# Side-chain swaps in a nanobody against a peptidase S51-like protein

The starting design is a 123-residue nanobody (VHH) modelled against a peptidase S51-like protein from Bacillales, or possibly one domain of it. All structures and binding changes here come from prediction, with nothing measured at the bench.

Target: MSKILLTSNGFFTDVIKQHFLQLIKGHLASKKATIITTASQQKQTNKFAIKAKEDLLRMGFNQVDFTDVEFDKPDSLENYDVIYINGGNPFYLLYHLKKSGADSILKKLAKQDIVFVGVVLEQLFLDKT

Starting nanobody: QVQLVETGGGLVQAGGSLRLSCAASGSNDRSTYYGWFRQAPGKEREFVATIWHASRLHYYADSVKGRFTISRDNGKNMVYLQMHSLKPEDTAIYYCAALFKWHKRIMNGHLYWGQGTQVTVSS

Computed backbone of the complex, before any changes:
């Protein structure tokens, strides 16, 4: 079953941070995270994405990357323990998730022990009525 | 609760034009993102156009670039889709969609859909 944390401002409170840490099992130093920046036209220069990366590294993650499925191959998403979905325009994000095939990969990962963090993650699967 | 109502659909010959409207009610729209989607019979709902909240930025699916224009009326919670050079493959139910924030510190964004308006383009 997928582990999902919904947040619009990353880890801005200790409560949100503690909920996130409860979802993750094991040593953070062995874990990799990626931040999907596709929803923002600023991509990896988006200030909230940069803050999220800083927060994850400060928590002790081994590696924190940015992924933009508008231009990047989405297969790399399978290499991470945490998928952080950065905010922006959710319809722009949905379009590129479907166009790139990342939507199928994320649906597959959601059935595994992968932690998802972000804004409106559940609405990314709009074809479920 | 937020309600979205689409109007402006109809029957049109290929090469024709239509303007779709989406009225949003029951919301403060300062933090709202809007989009248009469409669904042809037997197909999945597909993205058409979106407009960023509080900016002039818009984005279009490749299939409609240069033919469709999304816009909004800042004072009236209205979003428009102007469609030109319509093709039979544009035939679909067109849906307005919106995302609203409840609280700036914690966002449980709710994705709202209208009931849709039919656009039929005859050859």
């Amino acid at each position: 079953m997928s582990k999902i944390l919904l947040t619009s401002n990353g880890f801005f409170t200790d409560v949100i941070k503690q909920h996130f840490l409860q979802l993750i099992k094991g040593h953070l130093a062995s874990k990799k995270a990626t931040i999907i920046t596709t929803a923002s036209q600023q991509k990896q220069t988006n200030k909230f994405a940069i803050k999220a990366k800083e927060d994850l590294l400060r928590m002790g993650f081994n590696q924190v990357d940015f992924t933009d499925v508008e231009f990047d191959k989405p297969d790399s998403l399978e290499n991470y323990d945490v998928i952080y979905i950065n905010g922006g325009n959710p319809f722009y994000l949905l379009y590129h998730l479907k166009k790139s095939g990342a939507d199928s990969i994320l649906k597959k990962l959601a059935k595994q022990d992968i932690v998802f963090v972000g804004v409106v993650l559940e609405q990314l699967f709009l074809d479920k009525t | 609760q937020v309600q979205l109502v689409e109007t402006g659909g109809g029957l049109v010959q290929a090469g024709g034009s239509l303007r779709l409207s989406c009225a949003a009610s029951g919301s403060n729209d300062r933090s709202t993102y809007y989009g248009w989607f469409r669904q042809a019979p037997g197909k999945e709902r597909e993205f058409v156009a979106t407009i960023w909240h509080a900016s002039r930025l818009h984005y279009y699916a490749d299939s409609v670039k240069g033919r469709f224009t999304i816009s909004r009326d800042n004072g009236k919670n209205m979003v428009y889709l102007q469609m030109h050079s319509l093709k039979p493959e544009d035939t679909a139910i067109y849906y307005c969609a919106a995302l609203f924030k409840w609280h700036k510190r914690i966002m449980n964004g709710h994705l709202y859909w209208g009931q849709g308006t039919q656009v039929t383009v005859s050859s």

Numbering runs sequentially along each chain, without an antibody scheme. The nanobody sits over the target's G88–N89 loop and the helix that follows. Binder Y33, F37, A97 and L111 surround target F91, while binder T50 hydrogen-bonds to N89. Binder W52, Y59 and F47 cover target Y92 and Y95, and binder D62 forms a salt bridge with K99.

Each variant is compared with the template, the best design so far. Swaps always refer to binder residues.

## Y33N

Y33N, in CDR1, is predicted to weaken binding. The tyrosine lies across target G88, N89, P90 and F91. With the smaller, polar asparagine, the complex cannot be placed reliably, perhaps because this template depends on the ring's coverage.

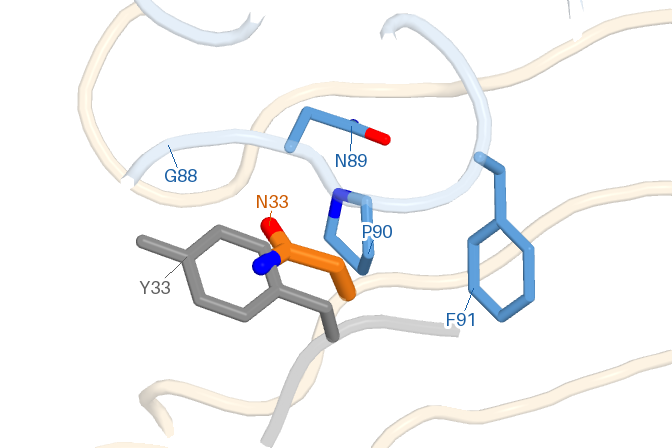
Y33N beside target G88, N89, P90 and F91, with the old side chain gray, the new one orange and target residues blue. The close-ups each come from a single predicted structure, whose polar contacts are dashed; the description keeps to bonds found in a majority of the models.

## Y33R

Predicted affinity falls with Y33R, and the binding mode becomes uncertain. Arginine has the length to reach target G88–F91, but that stretch offers no acidic partner for its charge.

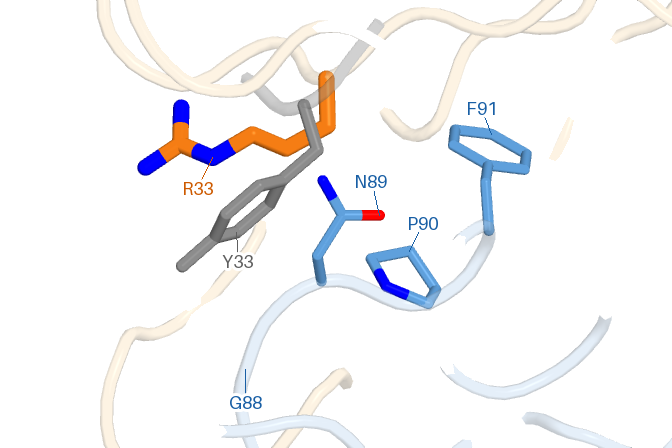
Y33R with target G88, N89, P90 and F91.

## Y33K

Y33K comes out behind in the prediction. No dependable arrangement emerges, and a flexible cation is plausibly a poor substitute for a flat ring against target P90 and F91.

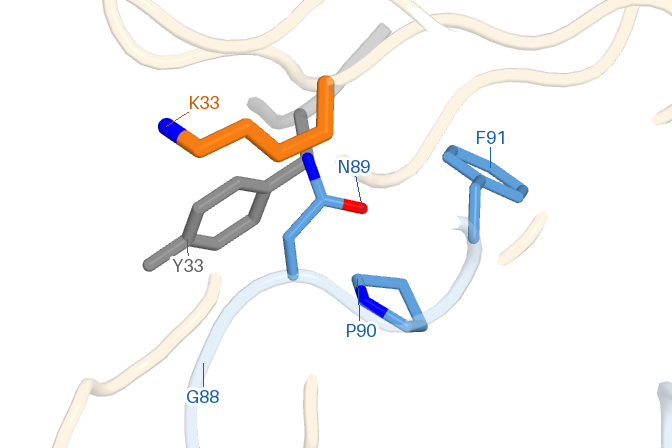
Y33K near target residues G88 to F91.

## G35P

G35P, in CDR1, is predicted to be deleterious. The glycine only grazes target F91, yet with proline the docking is unresolved. Proline restricts the backbone and removes an amide hydrogen, so the cost may lie in the nanobody's own fold.

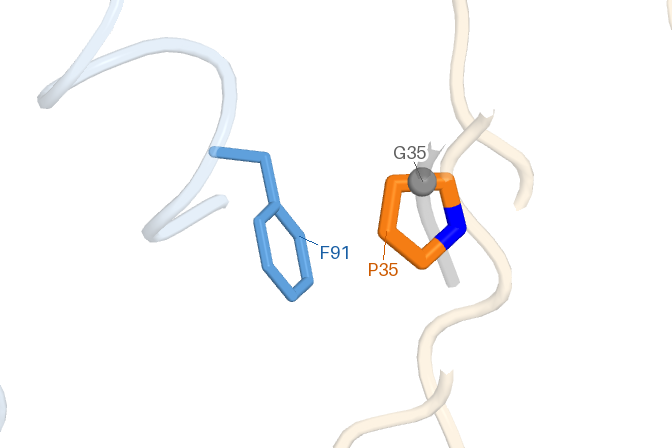
G35P next to target F91.

## T50V

T50V, in CDR2, is predicted to diminish binding. Threonine packs against target N89 and hydrogen-bonds to it. Valine has nearly the same shape without the hydroxyl, so the uncertain complex that results suggests this bond matters.

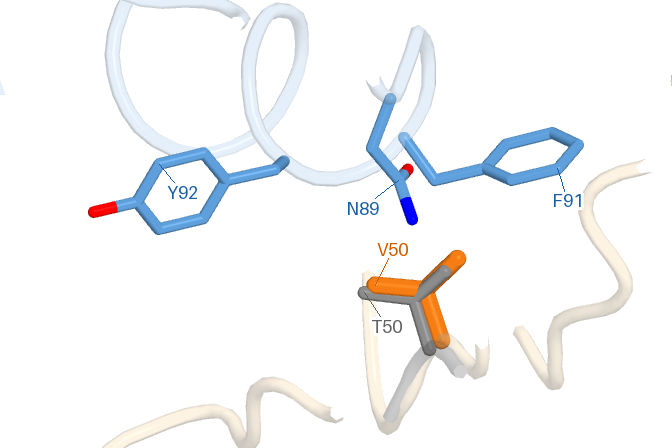
T50V laid onto the template's pose, with target N89, F91 and Y92.

## Y59N

With Y59N, in CDR2, predicted affinity drops. The tyrosine rests on target Y92, Y95 and H96. Asparagine cannot cover as much of that aromatic surface, though the model is too unsure of this complex to establish the cause.

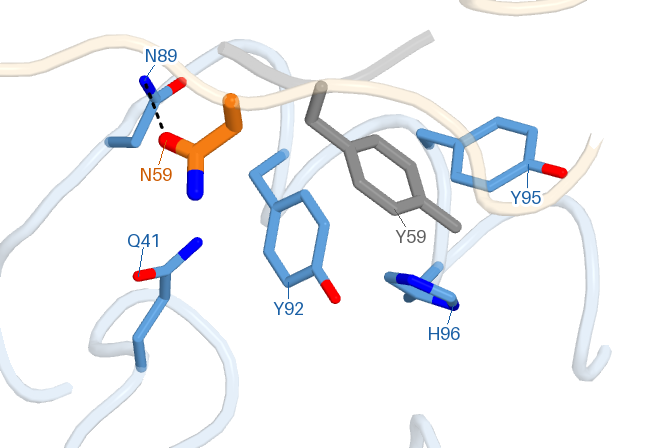
Y59N with target N89, Y92, Y95 and H96.

## A97W

A97W, at the base of CDR3, is predicted to weaken binding. Alanine already reaches target F91, so an indole probably crowds the space, and no convincing fit is found. The starting design remains the template.

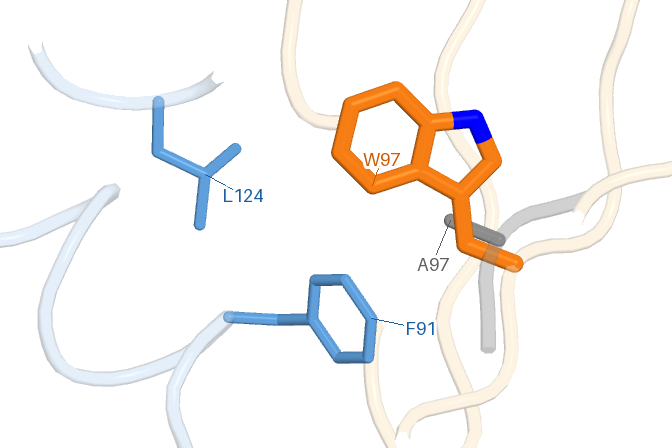
A97W with target F91 and L124.

## L99H

L99H, in CDR3, is predicted to strengthen binding. Leucine contacts target P90, whereas histidine contacts both P90 and F91, perhaps because a flat ring fits well against theirs. Elsewhere, binder M107 gains a backbone-to-backbone hydrogen bond with target S8, N108 meets V119, and E44 forms a salt bridge with K128. The benefit may therefore be spread across the interface. L99H enters the template.

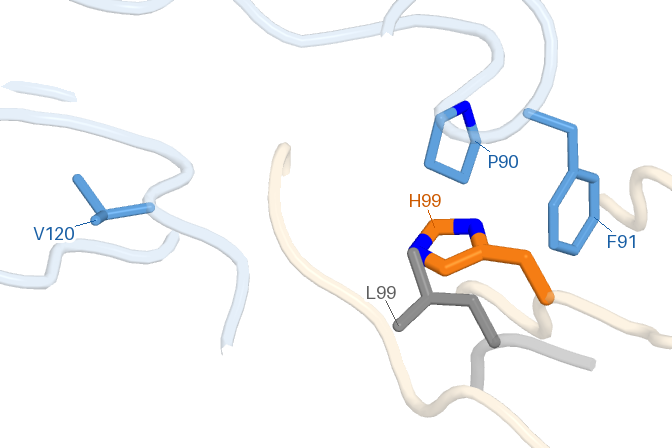
L99H beside target P90, F91 and V120.

## G35Y/L111F

Predicted affinity falls sharply with G35Y/L111F. In the template, G35 skims target F91, and L111 in CDR3 lies against P90, F91 and Q123. The variant has no reliable placement. Added bulk could overfill the space around F91, but neither swap can be blamed individually.

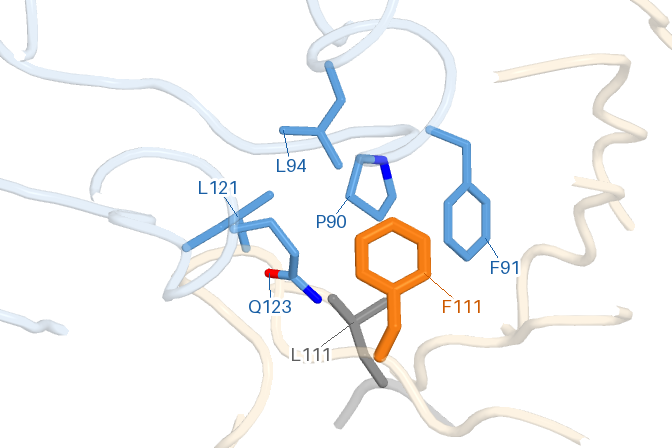
L111F laid onto the template's pose, with target P90, F91, L94 and Q123.

## A97T

A97T is predicted to be neutral. Threonine keeps the contact with target F91, suggesting room for a modest enlargement. Binder Y59 gains a hydrogen bond to target H96, while N108 loses contact with V119. The template keeps alanine.

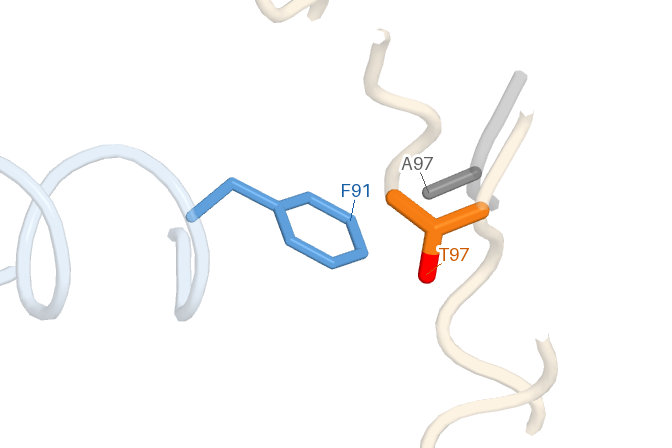
A97T against target F91.

## Y59W

Y59W comes out far behind in the prediction. Tyrosine's packing on target Y92, Y95 and H96 gives way to an ill-defined complex. Aromatic character is evidently not enough, and the wider indole may not fit.

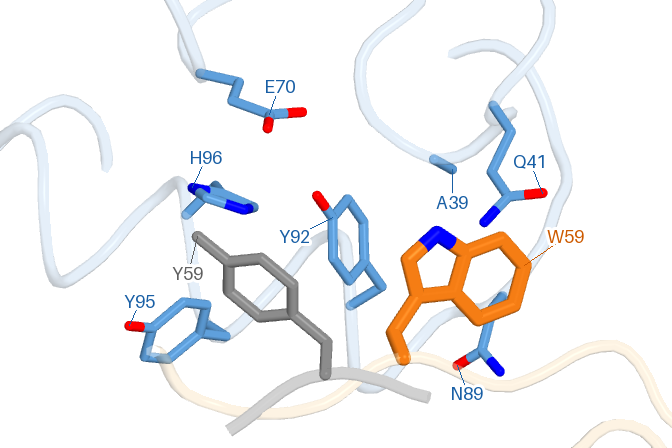
Y59W among target Q41, E70, Y92, Y95 and H96.

## Y59S

Y59S leaves predicted binding about the same and is not kept. Serine retains target Y92 but gives up Y95 and H96. Binder W52 picks up target A39 and S40, possibly compensating, while E44 loses its salt bridge with K128. The ring is thus dispensable here. The contacts do not explain why asparagine fared worse, though it was tried before L99H.

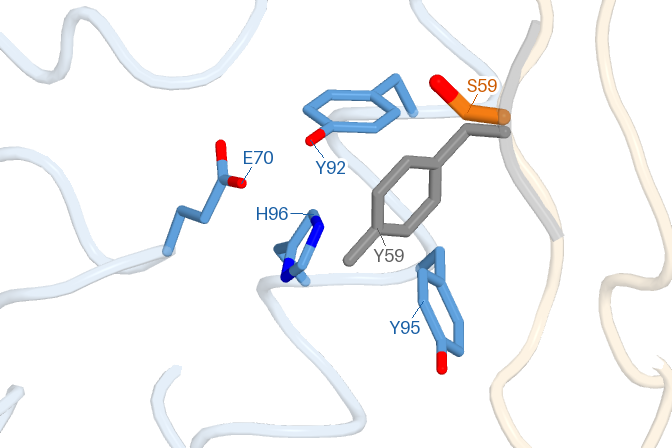
Y59S with target E70, Y92, Y95 and H96.

## Y33H/L111N

Together, Y33H/L111N are predicted to be neutral. H33 keeps only target N89 from the G88–F91 stretch, and N111 merely brushes P90, F91 and Q123. The binder's E44–K128, M107–S8 and N108–V119 contacts with the target also disappear. These losses leave the unchanged outcome unexplained, and the template stays as it is.

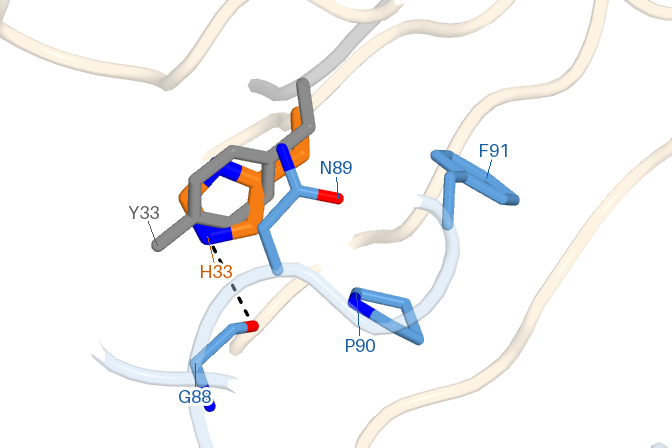
Y33H beside target G88, N89, P90 and F91.

## A98L

Predicted affinity holds steady with A98L, in CDR3. Both side chains are marginal to target F91, so the extra bulk seems to add little to the interface. Binder T50 now touches F91 and N108 reaches target L6, but the swap is not carried forward.

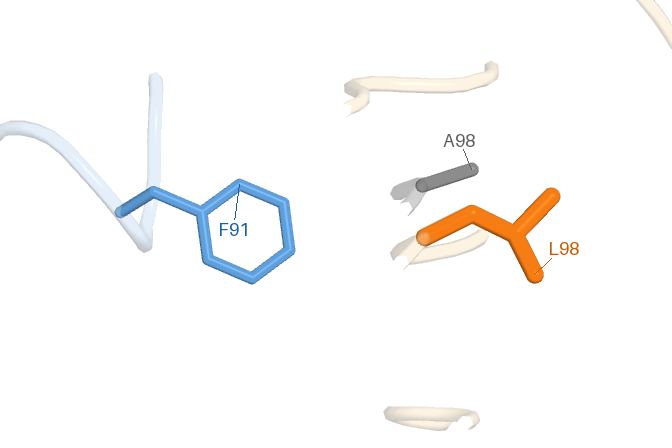
A98L near target F91.

## Y33N

Y33N, now made alongside H99, is predicted to boost binding. Asparagine contacts only target N89, giving up G88, P90 and F91, so the contacts alone do not explain the gain. The same swap was unfavorable in the starting design, and L99H is the only difference between the two backgrounds. H99 may cover P90 and F91 well enough to make the tyrosine unnecessary. N33 joins the template.

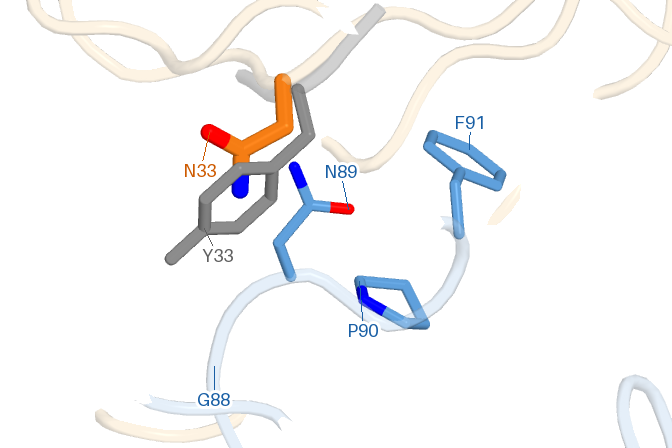
Y33N with target G88, N89, P90 and F91.

## T50I

T50I is predicted to weaken binding severely. Isoleucine cannot make threonine's hydrogen bond to target N89, and the model settles on no clear binding mode. As with valine, the missing hydroxyl is the likely cause.

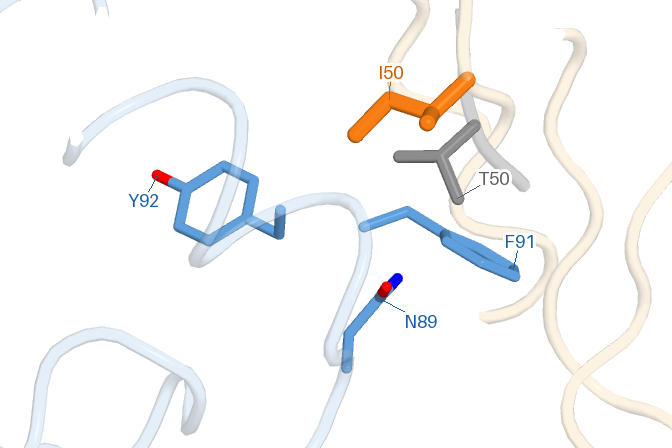
T50I with target N89, F91 and Y92.

## H53V/H58T

H53V/H58T, both in CDR2, come out ahead in the prediction. Neither position contacts the target consistently, before or after. However, binder N33 now reaches target F91, and Y59 hydrogen-bonds to H96. An indirect adjustment of CDR2 is plausible, though the credit cannot be divided between the swaps. Both are kept.

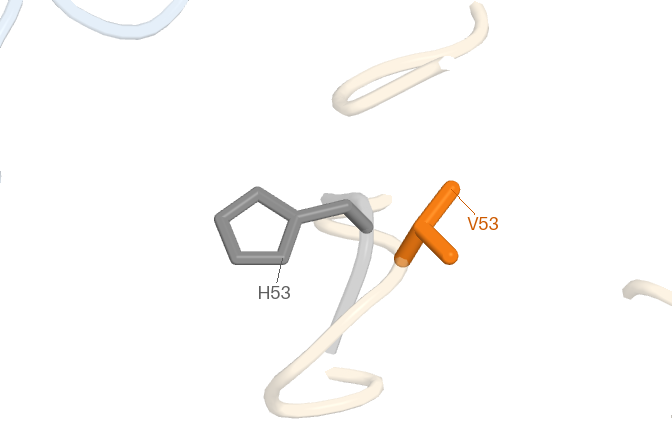
H53V, with no target residue close enough to be drawn.

## The resulting design

The best design overall carries Y33N/H53V/H58T/L99H. It comes out far ahead of the start in the prediction, with a confidently modelled interface.

Final nanobody: QVQLVETGGGLVQAGGSLRLSCAASGSNDRSTNYGWFRQAPGKEREFVATIWVASRLTYYADSVKGRFTISRDNGKNMVYLQMHSLKPEDTAIYYCAAHFKWHKRIMNGHLYWGQGTQVTVSS

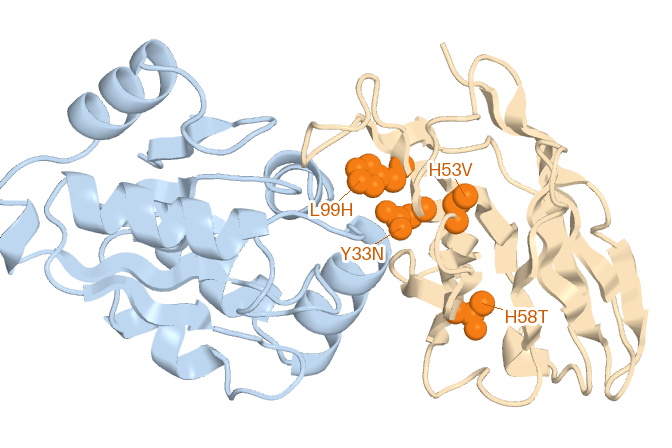
The final complex, with the target pale blue, the binder pale orange and side chains that differ from the start as orange spheres.

## What this target wants from a binder

The predictions favor a close-fitting pocket around target F91, lined by binder N33, F37, F47, A97, H99, L111 and W113. Histidine at binder position 99 spans P90 and F91, and with it in place asparagine is preferred to tyrosine at 33. Position 97 suits a small residue, alanine or threonine, and glycine remains the best-supported choice at 35.

Target N89 appears to need a hydrogen-bonding partner, supplied by binder T50. Binder W52 and Y59 cover target Y92, with Y59 extending to Y95 and H96, although serine is tolerated at 59 alongside H99. At the edges of the final model, binder M107 and N108 make backbone hydrogen bonds with target S8, while E44 and D62 pair with target K98 and K99. None of those edge positions was varied.

The predictions disfavor valine or isoleucine at binder position 50, tryptophan at 59 and the G35Y/L111F pair. In the starting background they also disfavor proline at 35, tryptophan at 97, asparagine at 59 and positive charge at 33. As Y33N shows, such preferences can reverse when a neighboring residue changes.